# Reshaping a nanobody's contacts with an FeS cluster biogenesis domain-containing protein

Target, FeS cluster biogenesis domain-containing protein, from Bacteria (possibly one domain of it): MSIEGQITAIEVTPEASMKLRELTADDPKRAVLRLYVAGRSCCSYFYGLAFDEKADDADAISEVAGLRVAIDPQSRPYCDGAKIEWVDGPEGTGFLVRNPSMSGTCGCSG

Starting nanobody, the first reference, numbered sequentially along the chain: QVQLVESGGRLVQTGGSLRLSCAASGDIFRTYAMGWFRQAPGKEREFVAAINWYRGSTYYADSVAGRFTISRDNAKNTVALQMNSLKPEDTAIYYCAAGLMVRGQLLALYWGQGTQVTVSS

Predicted complex (target, then binder):
Amino acid sequence: MSIEGQITAIEVTPEASMKLRELTADDPKRAVLRLYVAGRSCCSYFYGLAFDEKADDADAISEVAGLRVAIDPQSRPYCDGAKIEWVDGPEGTGFLVRNPSMSGTCGCSG
Amino acid sequence: QVQLVESGGRLVQTGGSLRLSCAASGDIFRTYAMGWFRQAPGKEREFVAAINWYRGSTYYADSVAGRFTISRDNAKNTVALQMNSLKPEDTAIYYCAAGLMVRGQLLALYWGQGTQVTVSS
Repeated sequence: MSIEGQITAIEVTPEASMKLRELTADDPKRAVLRLYVAGRSCCSYFYGLAFDEKADDADAISEVAGLRVAIDPQSRPYCDGAKIEWVDGPEGTGFLVRNPSMSGTCGCSG
Repeated sequence: QVQLVESGGRLVQTGGSLRLSCAASGDIFRTYAMGWFRQAPGKEREFVAAINWYRGSTYYADSVAGRFTISRDNAKNTVALQMNSLKPEDTAIYYCAAGLMVRGQLLALYWGQGTQVTVSS
């Protein structure tokens, strides 16, 4: 039980997982995928991805789609239900992180 | 479609300062760290600096450490490179890049078109 008492459900689509594992390339500096809250705009949270060689002691760990995903304590409340996708369309090609659980909150104050 | 657009490159004297800016036109770039690479004529493109949205961490190549400062503006989705104490060796095309951070370097997945910086003697 790597995440005792804390359950963070992260989804990674099959295409995103394939792309991320290709980028890991068995490099020990890329052993951990870090998911974090990168910021907030008007009615949404923005999430970021990075590679790390290991998780911090306080991180939540989610093992999903062959990836070890680390989430820092400050980001954890906003990451349950997050979905990591690979998109390829008019909005661009690349990774996109969304969290439908967090998208219904709108209280913009600029 | 979505783009990284650099601005601010120009001719400056040795010892001078210059500020480059990069605008990311698309929400997809908020997932990524952003940074700068440069390429002098006849040389490989080399890493210059990156900033990670996570904890605002900054990273610099040894050749520019202490002289260059990278910063970001999440609201405007822009990143800037303040270049001080410029040397002729800093002459290059500077490219904005976005990608995933890997222990002090940027694994670039997206590139801008570049902006020319020329440092005269």

All structures and all verdicts on binding here were computed; none has been tested by experiment.

## CDR1 and CDR2 along the target's strands

The first mutant carried T31->I, in CDR1. The mutation was predicted to be strongly damaging, and the reference was kept. T31 had paired backbone to backbone with the target's L49 and rested against L49 and F95. The model gave no trustworthy placement for I31, so its contacts cannot be read. Isoleucine is bulkier than threonine and lacks its hydroxyl, which may suit this spot poorly.

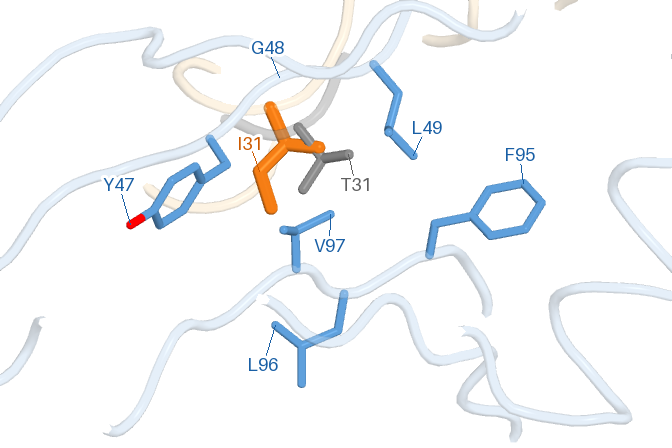
Close-up of T31->I, with the old side chain gray, the new one orange and the target's residues, including Y47, L49 and F95, blue. The close-ups each come from a single predicted structure, whose polar contacts are dashed; the text goes by what most predictions agree on, which may be fewer bonds.

The second mutant carried Y54->D, in CDR2. It was a poorer predicted binder than the reference, which stayed in place. Y54 had hydrogen-bonded to the target's R34 and lain against R34, Y36 and D72. No reliable pose came back for D54. Aspartate has no ring to cover Y36 and puts a negative charge near D72, a likely reason for the loss.

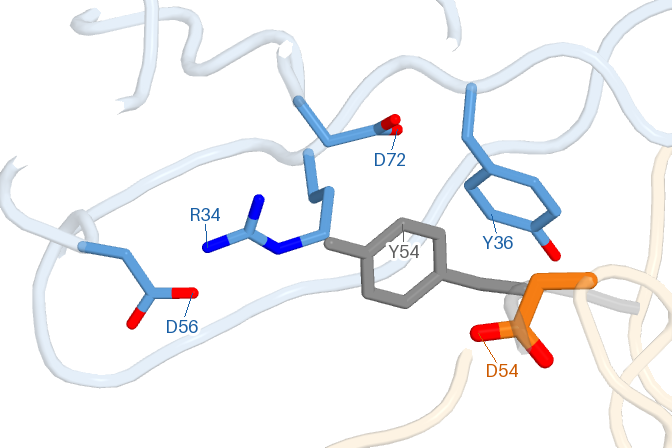
Close-up of Y54->D beside the target's R34, Y36, D56 and D72.

Two CDR1 mutations came next in one mutant, R30->L and Y32->M. Together they were expected to reduce affinity greatly, so the reference did not change. R30 had packed against the target's F46, while the side chain of Y32 had hydrogen-bonded to the backbone of F95 and covered F95 itself. Neither new residue was placed with confidence. Methionine cannot replace the tyrosine hydroxyl, which may have mattered, but the pair cannot be separated.

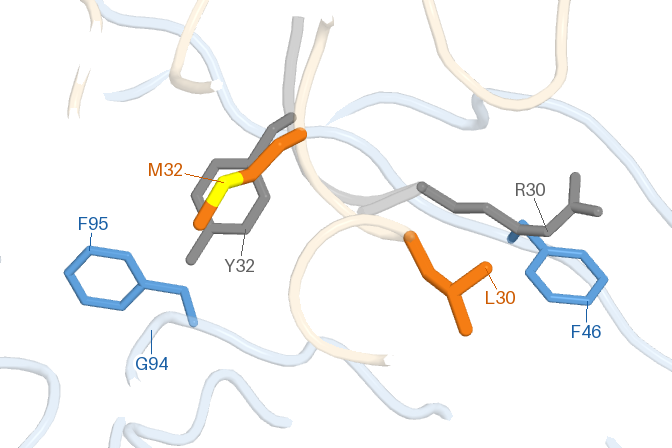
Close-up of R30->L and Y32->M beside the target's F46, G94 and F95.

Another CDR1 pair followed: I28->Q and Y32->F. The combination was predicted to be highly deleterious and was not carried forward. I28 had sat against the target's G92, T93 and G94, next to the Y32 contacts with F95. The mutant's own pose was too uncertain to interpret. Phenylalanine keeps a ring but loses the hydroxyl that had bonded to the F95 backbone, a plausible part of the cost; the share due to Q28 is unknown.

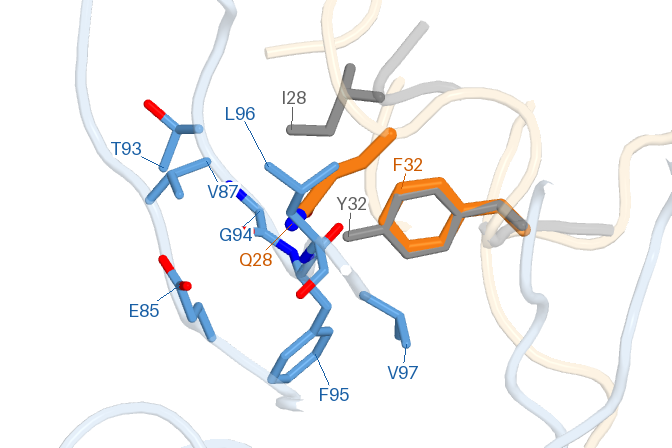
Close-up of I28->Q and Y32->F, laid onto the earlier design's pose, beside the target's T93, G94 and F95.

## CDR2, with neighbors in CDR1 and CDR3

The next mutant joined Y54->N in CDR2 to L109->F in CDR3. It was a far poorer predicted binder, and the reference held. Y54 had its contacts with the target's R34, Y36 and D72; L109 had made only slight contact with L23 and F95. Neither replacement could be placed reliably. Asparagine, like aspartate, lacks the ring that had covered Y36, which may explain some of the drop, though F109 could also have contributed.

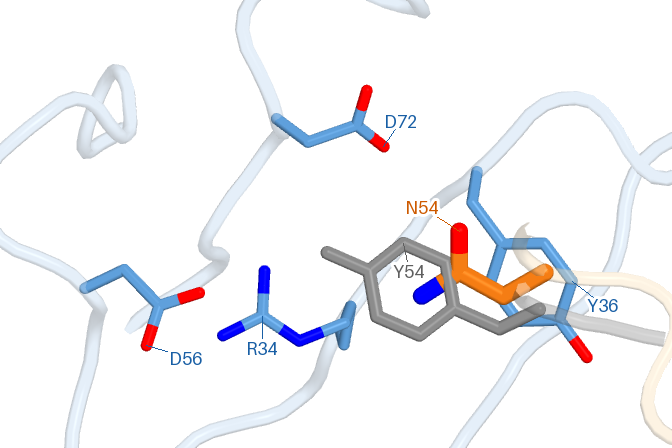
Close-up of Y54->N beside the target's R34, Y36, D56 and D72.

I28->G in CDR1 was then paired with Y54->D in CDR2. This mutant was expected to lose a great deal of affinity, and it was set aside. The mutations touched two separate patches: I28 against the target's G92 to G94, and Y54 against R34, Y36 and D72. No dependable pose was available. Y54->D had already been predicted to be deleterious alone; glycine also removes the whole side chain at position 28, which may have added to the harm.

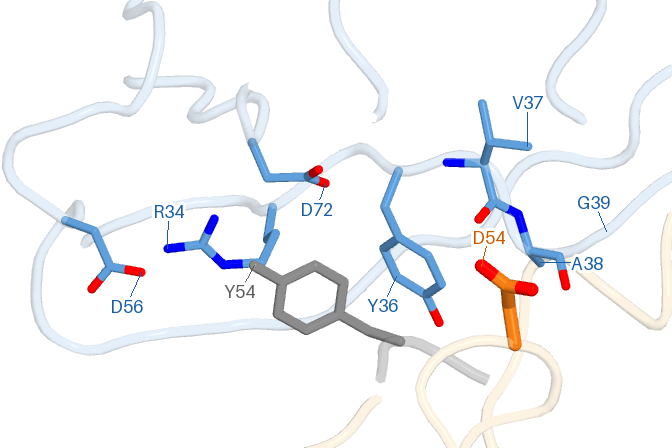
Close-up of Y54->D, laid onto the earlier design's pose, beside the target's R34, Y36, D56 and D72.

A single CDR2 mutation, N52->T, was tried next. It was predicted to be deleterious, and the reference remained as it was. N52 had hydrogen-bonded to the target's Y36. What T52 does is unclear, since its pose was not trustworthy. Threonine is shorter and has no amide, so it may be unable to restore that bond.

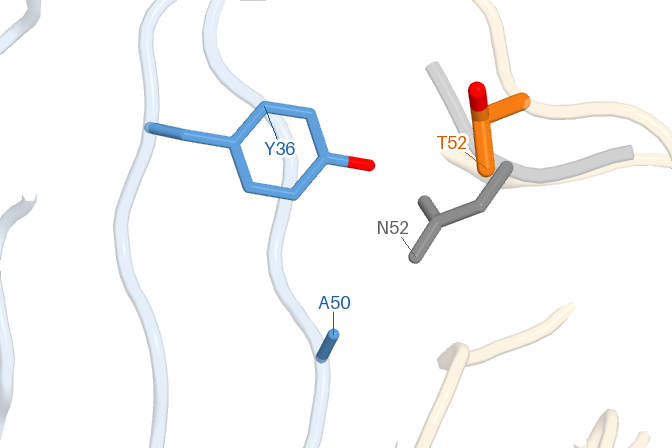
Close-up of N52->T beside the target's Y36 and A50.

## CDR3 and its border with CDR1

The next mutant combined Y32->W in CDR1 with Y110->S in CDR3. It was predicted to be severely damaging, leaving the reference unchanged. Both tyrosines had used their side chains to bond to the target's backbone: Y32 at F95, and Y110 at T93 and G94, where it also packed on T93. The new contacts could not be resolved. Tryptophan lacks the tyrosine hydroxyl and serine lacks the ring, so either swap could be at fault.

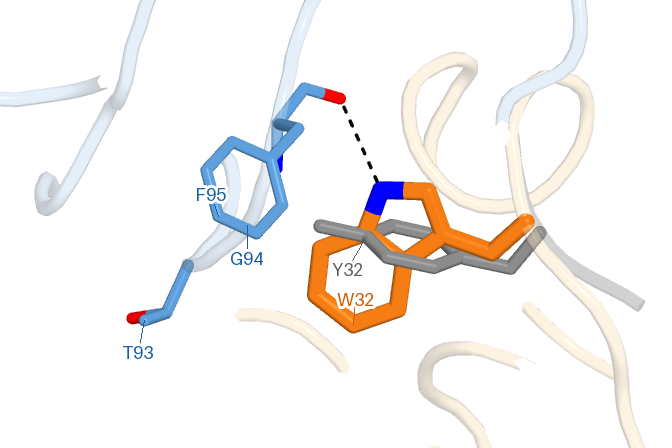
Close-up of Y32->W beside the target's T93, G94 and F95.

L107->Q, in CDR3, stood alone in the following mutant. It was a poorer predicted binder, and the reference stayed. L107 had packed on the target's L23, one greasy side chain against another. Q107 had no confident placement. A polar amide is a weak substitute in such a contact, which probably accounts for the result.

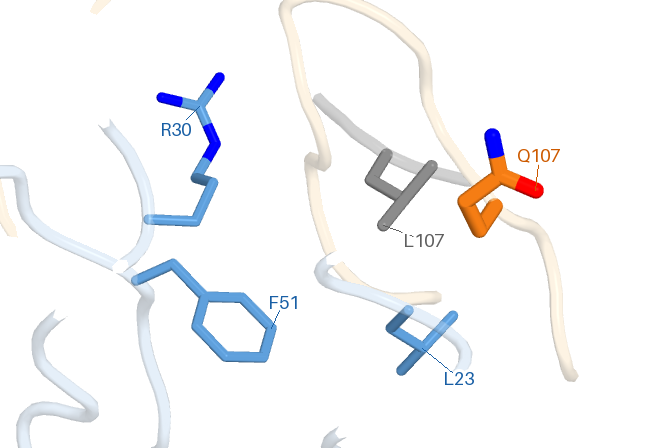
Close-up of L107->Q beside the target's L23, R30 and F51.

Then came I28->V in CDR1 with L100->S in CDR3. The two were expected to reduce affinity sharply, and neither was adopted. L100 had filled a nonpolar patch on the target formed by L49 and F51, while I28 had lain along G92, T93 and G94. The model did not settle on a pose. Valine is a mild change and serine a drastic one, small and polar, so S100 is the likelier culprit, though this mutant cannot prove it.

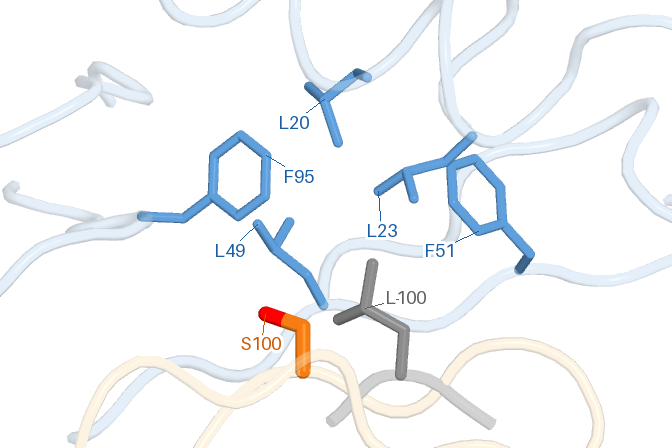
Close-up of L100->S beside the target's L23, L49, F51 and F95.

R30->D and T31->D, adjacent in CDR1, were made together. The double mutant was predicted to be much worse, and the reference was retained. R30 had packed on the target's F46, and T31 on L49 and F95 alongside its backbone bond to L49. No usable pose emerged. Two neighboring negative charges facing nonpolar side chains are a plausible cause, with no way to divide the blame.

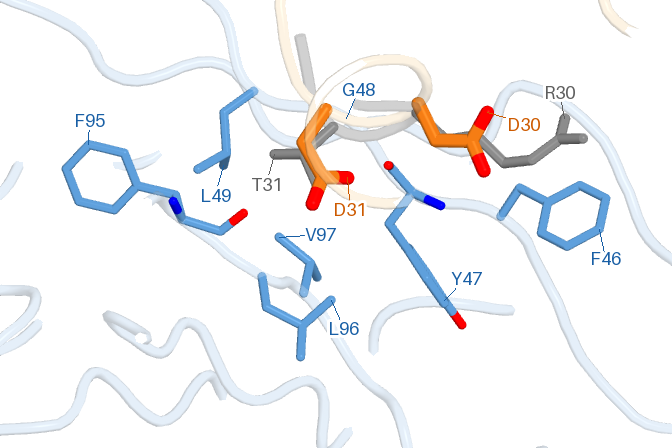
Close-up of R30->D and T31->D beside the target's F46, L49 and F95.

The next mutant carried L109->R, in CDR3. The mutation was predicted to be highly damaging, and the reference was kept. L109 had only grazed the target's L23 and F95, so the lost contact looks small beside the size of the effect. The pose of R109 was unreliable. A long, charged side chain beside two nonpolar residues may be poorly accommodated.

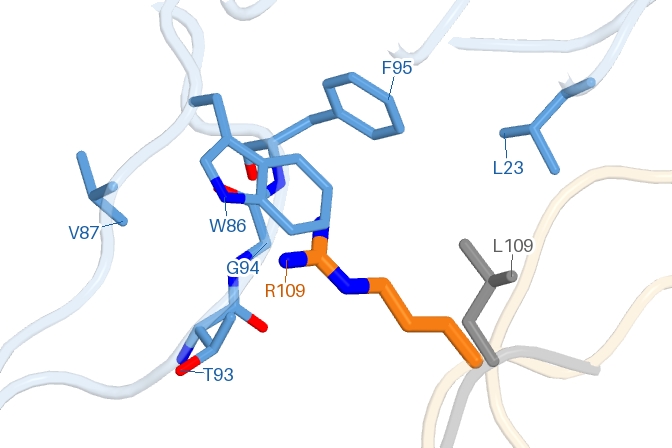
Close-up of L109->R, laid onto the earlier design's pose, beside the target's L23 and F95.

## The F46 patch and the strand beside it

R30->Y, in CDR1, was tested by itself. It was predicted to be beneficial, and the mutant became the new reference. R30 had packed on the target's F46, and Y30 did the same. The contact partner was unchanged, but an aromatic ring is a more natural match for phenylalanine than a charged side chain, which may be the source of the gain.

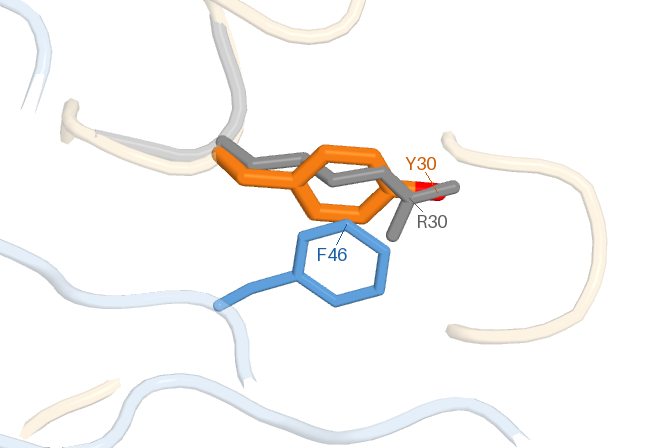
Close-up of R30->Y beside the target's F46.

On this Y30 reference, the next mutant carried Y54->H, in CDR2. The mutation was predicted to be neutral, and the reference was not replaced. Y54 had bonded to the target's R34 and packed on R34, Y36 and D72. H54 gave up R34 but still covered Y36 and D72, and gained a hydrogen bond to D72. Keeping a ring while trading one polar partner for another fits an even result.

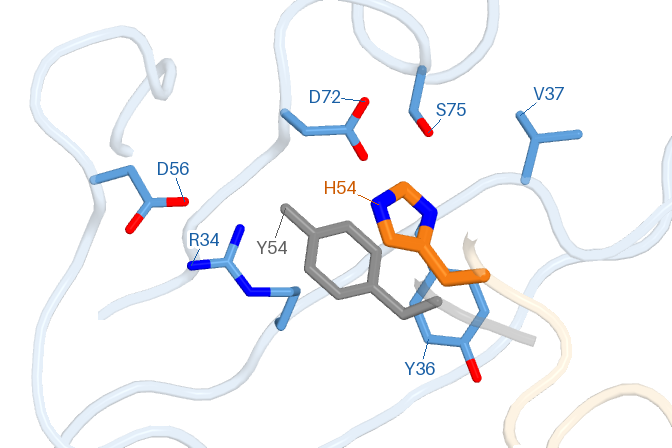
Close-up of Y54->H beside the target's R34, Y36, D56 and D72.

T31->I was tried again in CDR1, now alongside Y30. It was a far poorer predicted binder, and the reference stood. This time the pose could be read. I31 kept the backbone pairing with the target's L49, but its side chain no longer packed on L49 or F95, and I28 lost G92. Y30 reached A38, and Q1 formed a backbone bond with E91, without making up the deficit. Isoleucine's extra bulk may fit badly here, though the contacts alone do not explain so large a drop.

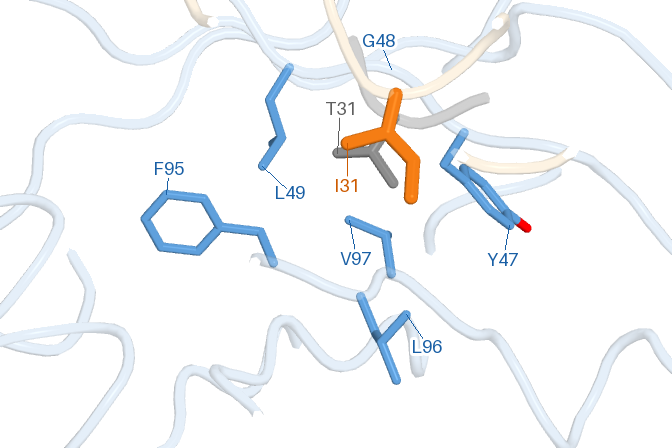
Close-up of T31->I beside the target's Y47, L49 and F95.

## The CDR3 tip and the edges of CDR1 and CDR2

The next mutant carried V102->A, in CDR3. It was a better predicted binder and became the reference. V102 had packed on the target's R30 and F51; A102 kept only R30. Elsewhere, the binder's Y30 gained A38 and G39, and Q105 gained a hydrogen bond to the target's R30, while I28 lost G92 and T31 lost its packing on L49 and F95. The smaller alanine may have let the loop settle differently, with the new contacts outweighing the lost ones.

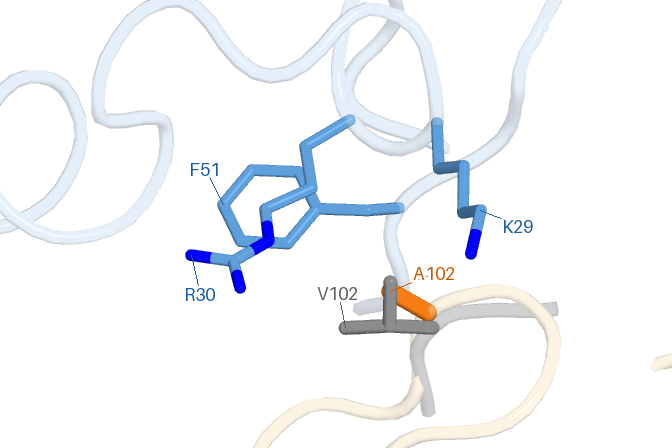
Close-up of V102->A beside the target's K29, R30 and F51.

I28->T in CDR1 and W53->R in CDR2 were then combined. The pair was expected to enhance affinity, and both were carried forward. In this reference I28 had no steady partner on the target, and W53 packed on Y36. T28 made only fleeting contact with F95 and L96, and R53 with Y36 and A38. T31 packed on L49 again, but Y54 lost its bond to R34. These contacts do not explain the improvement, and neither mutation can be credited separately.

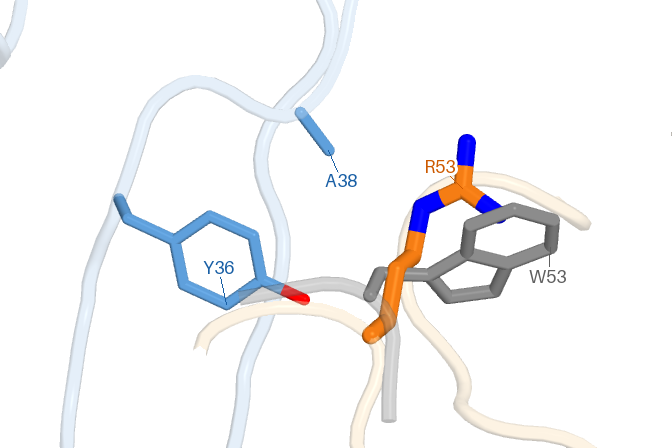
Close-up of W53->R beside the target's Y36 and A38.

That mutant is the overall best design. It carries I28->T, R30->Y, W53->R and V102->A, and is predicted to bind far better than the starting nanobody.

Final nanobody: QVQLVESGGRLVQTGGSLRLSCAASGDTFYTYAMGWFRQAPGKEREFVAAINRYRGSTYYADSVAGRFTISRDNAKNTVALQMNSLKPEDTAIYYCAAGLMARGQLLALYWGQGTQVTVSS

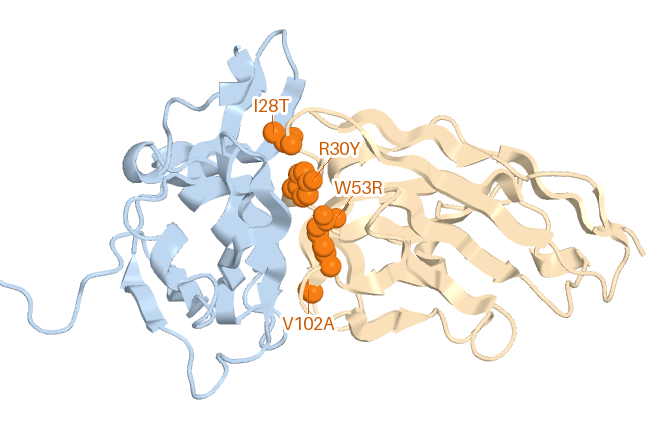
The whole final complex, with the target pale blue, the binder pale orange and the side chains that differ from the start shown as orange spheres.

## What this target wants from a binder

The predictions favor an aromatic residue at binder position 30, where tyrosine covers the target's F46, A38 and G39. At 31 they favor threonine: isoleucine was predicted to be damaging in two backgrounds, and aspartate fared badly alongside D30. Tyrosine looks best kept at 32, bonded to the F95 backbone, although each replacement there came with a second mutation.

In CDR2, position 54 seems to need a ring over the target's Y36. Histidine was tolerated, aspartate was not, and asparagine did poorly in company. N52 is worth keeping. R55 was never varied, but its modelled salt bridges with D52 and D56 suit an acidic patch.

In CDR3, the predictions favor leucine at 107 and argue against arginine at 109. Leucine at 100 and tyrosine at 110 look valuable for their contacts with L49, F51 and F95, and with the T93 backbone, but their replacements were tested only in pairs. Alanine is preferred to valine at 102, so more bulk is not always better.

Positions 28 and 53 remain open. Threonine and arginine worked there together, for reasons the contacts do not show. Overall, the predictions warn against placing acidic or polar side chains where the binder meets the target's nonpolar strands, and against giving up side chains that bond to its backbone.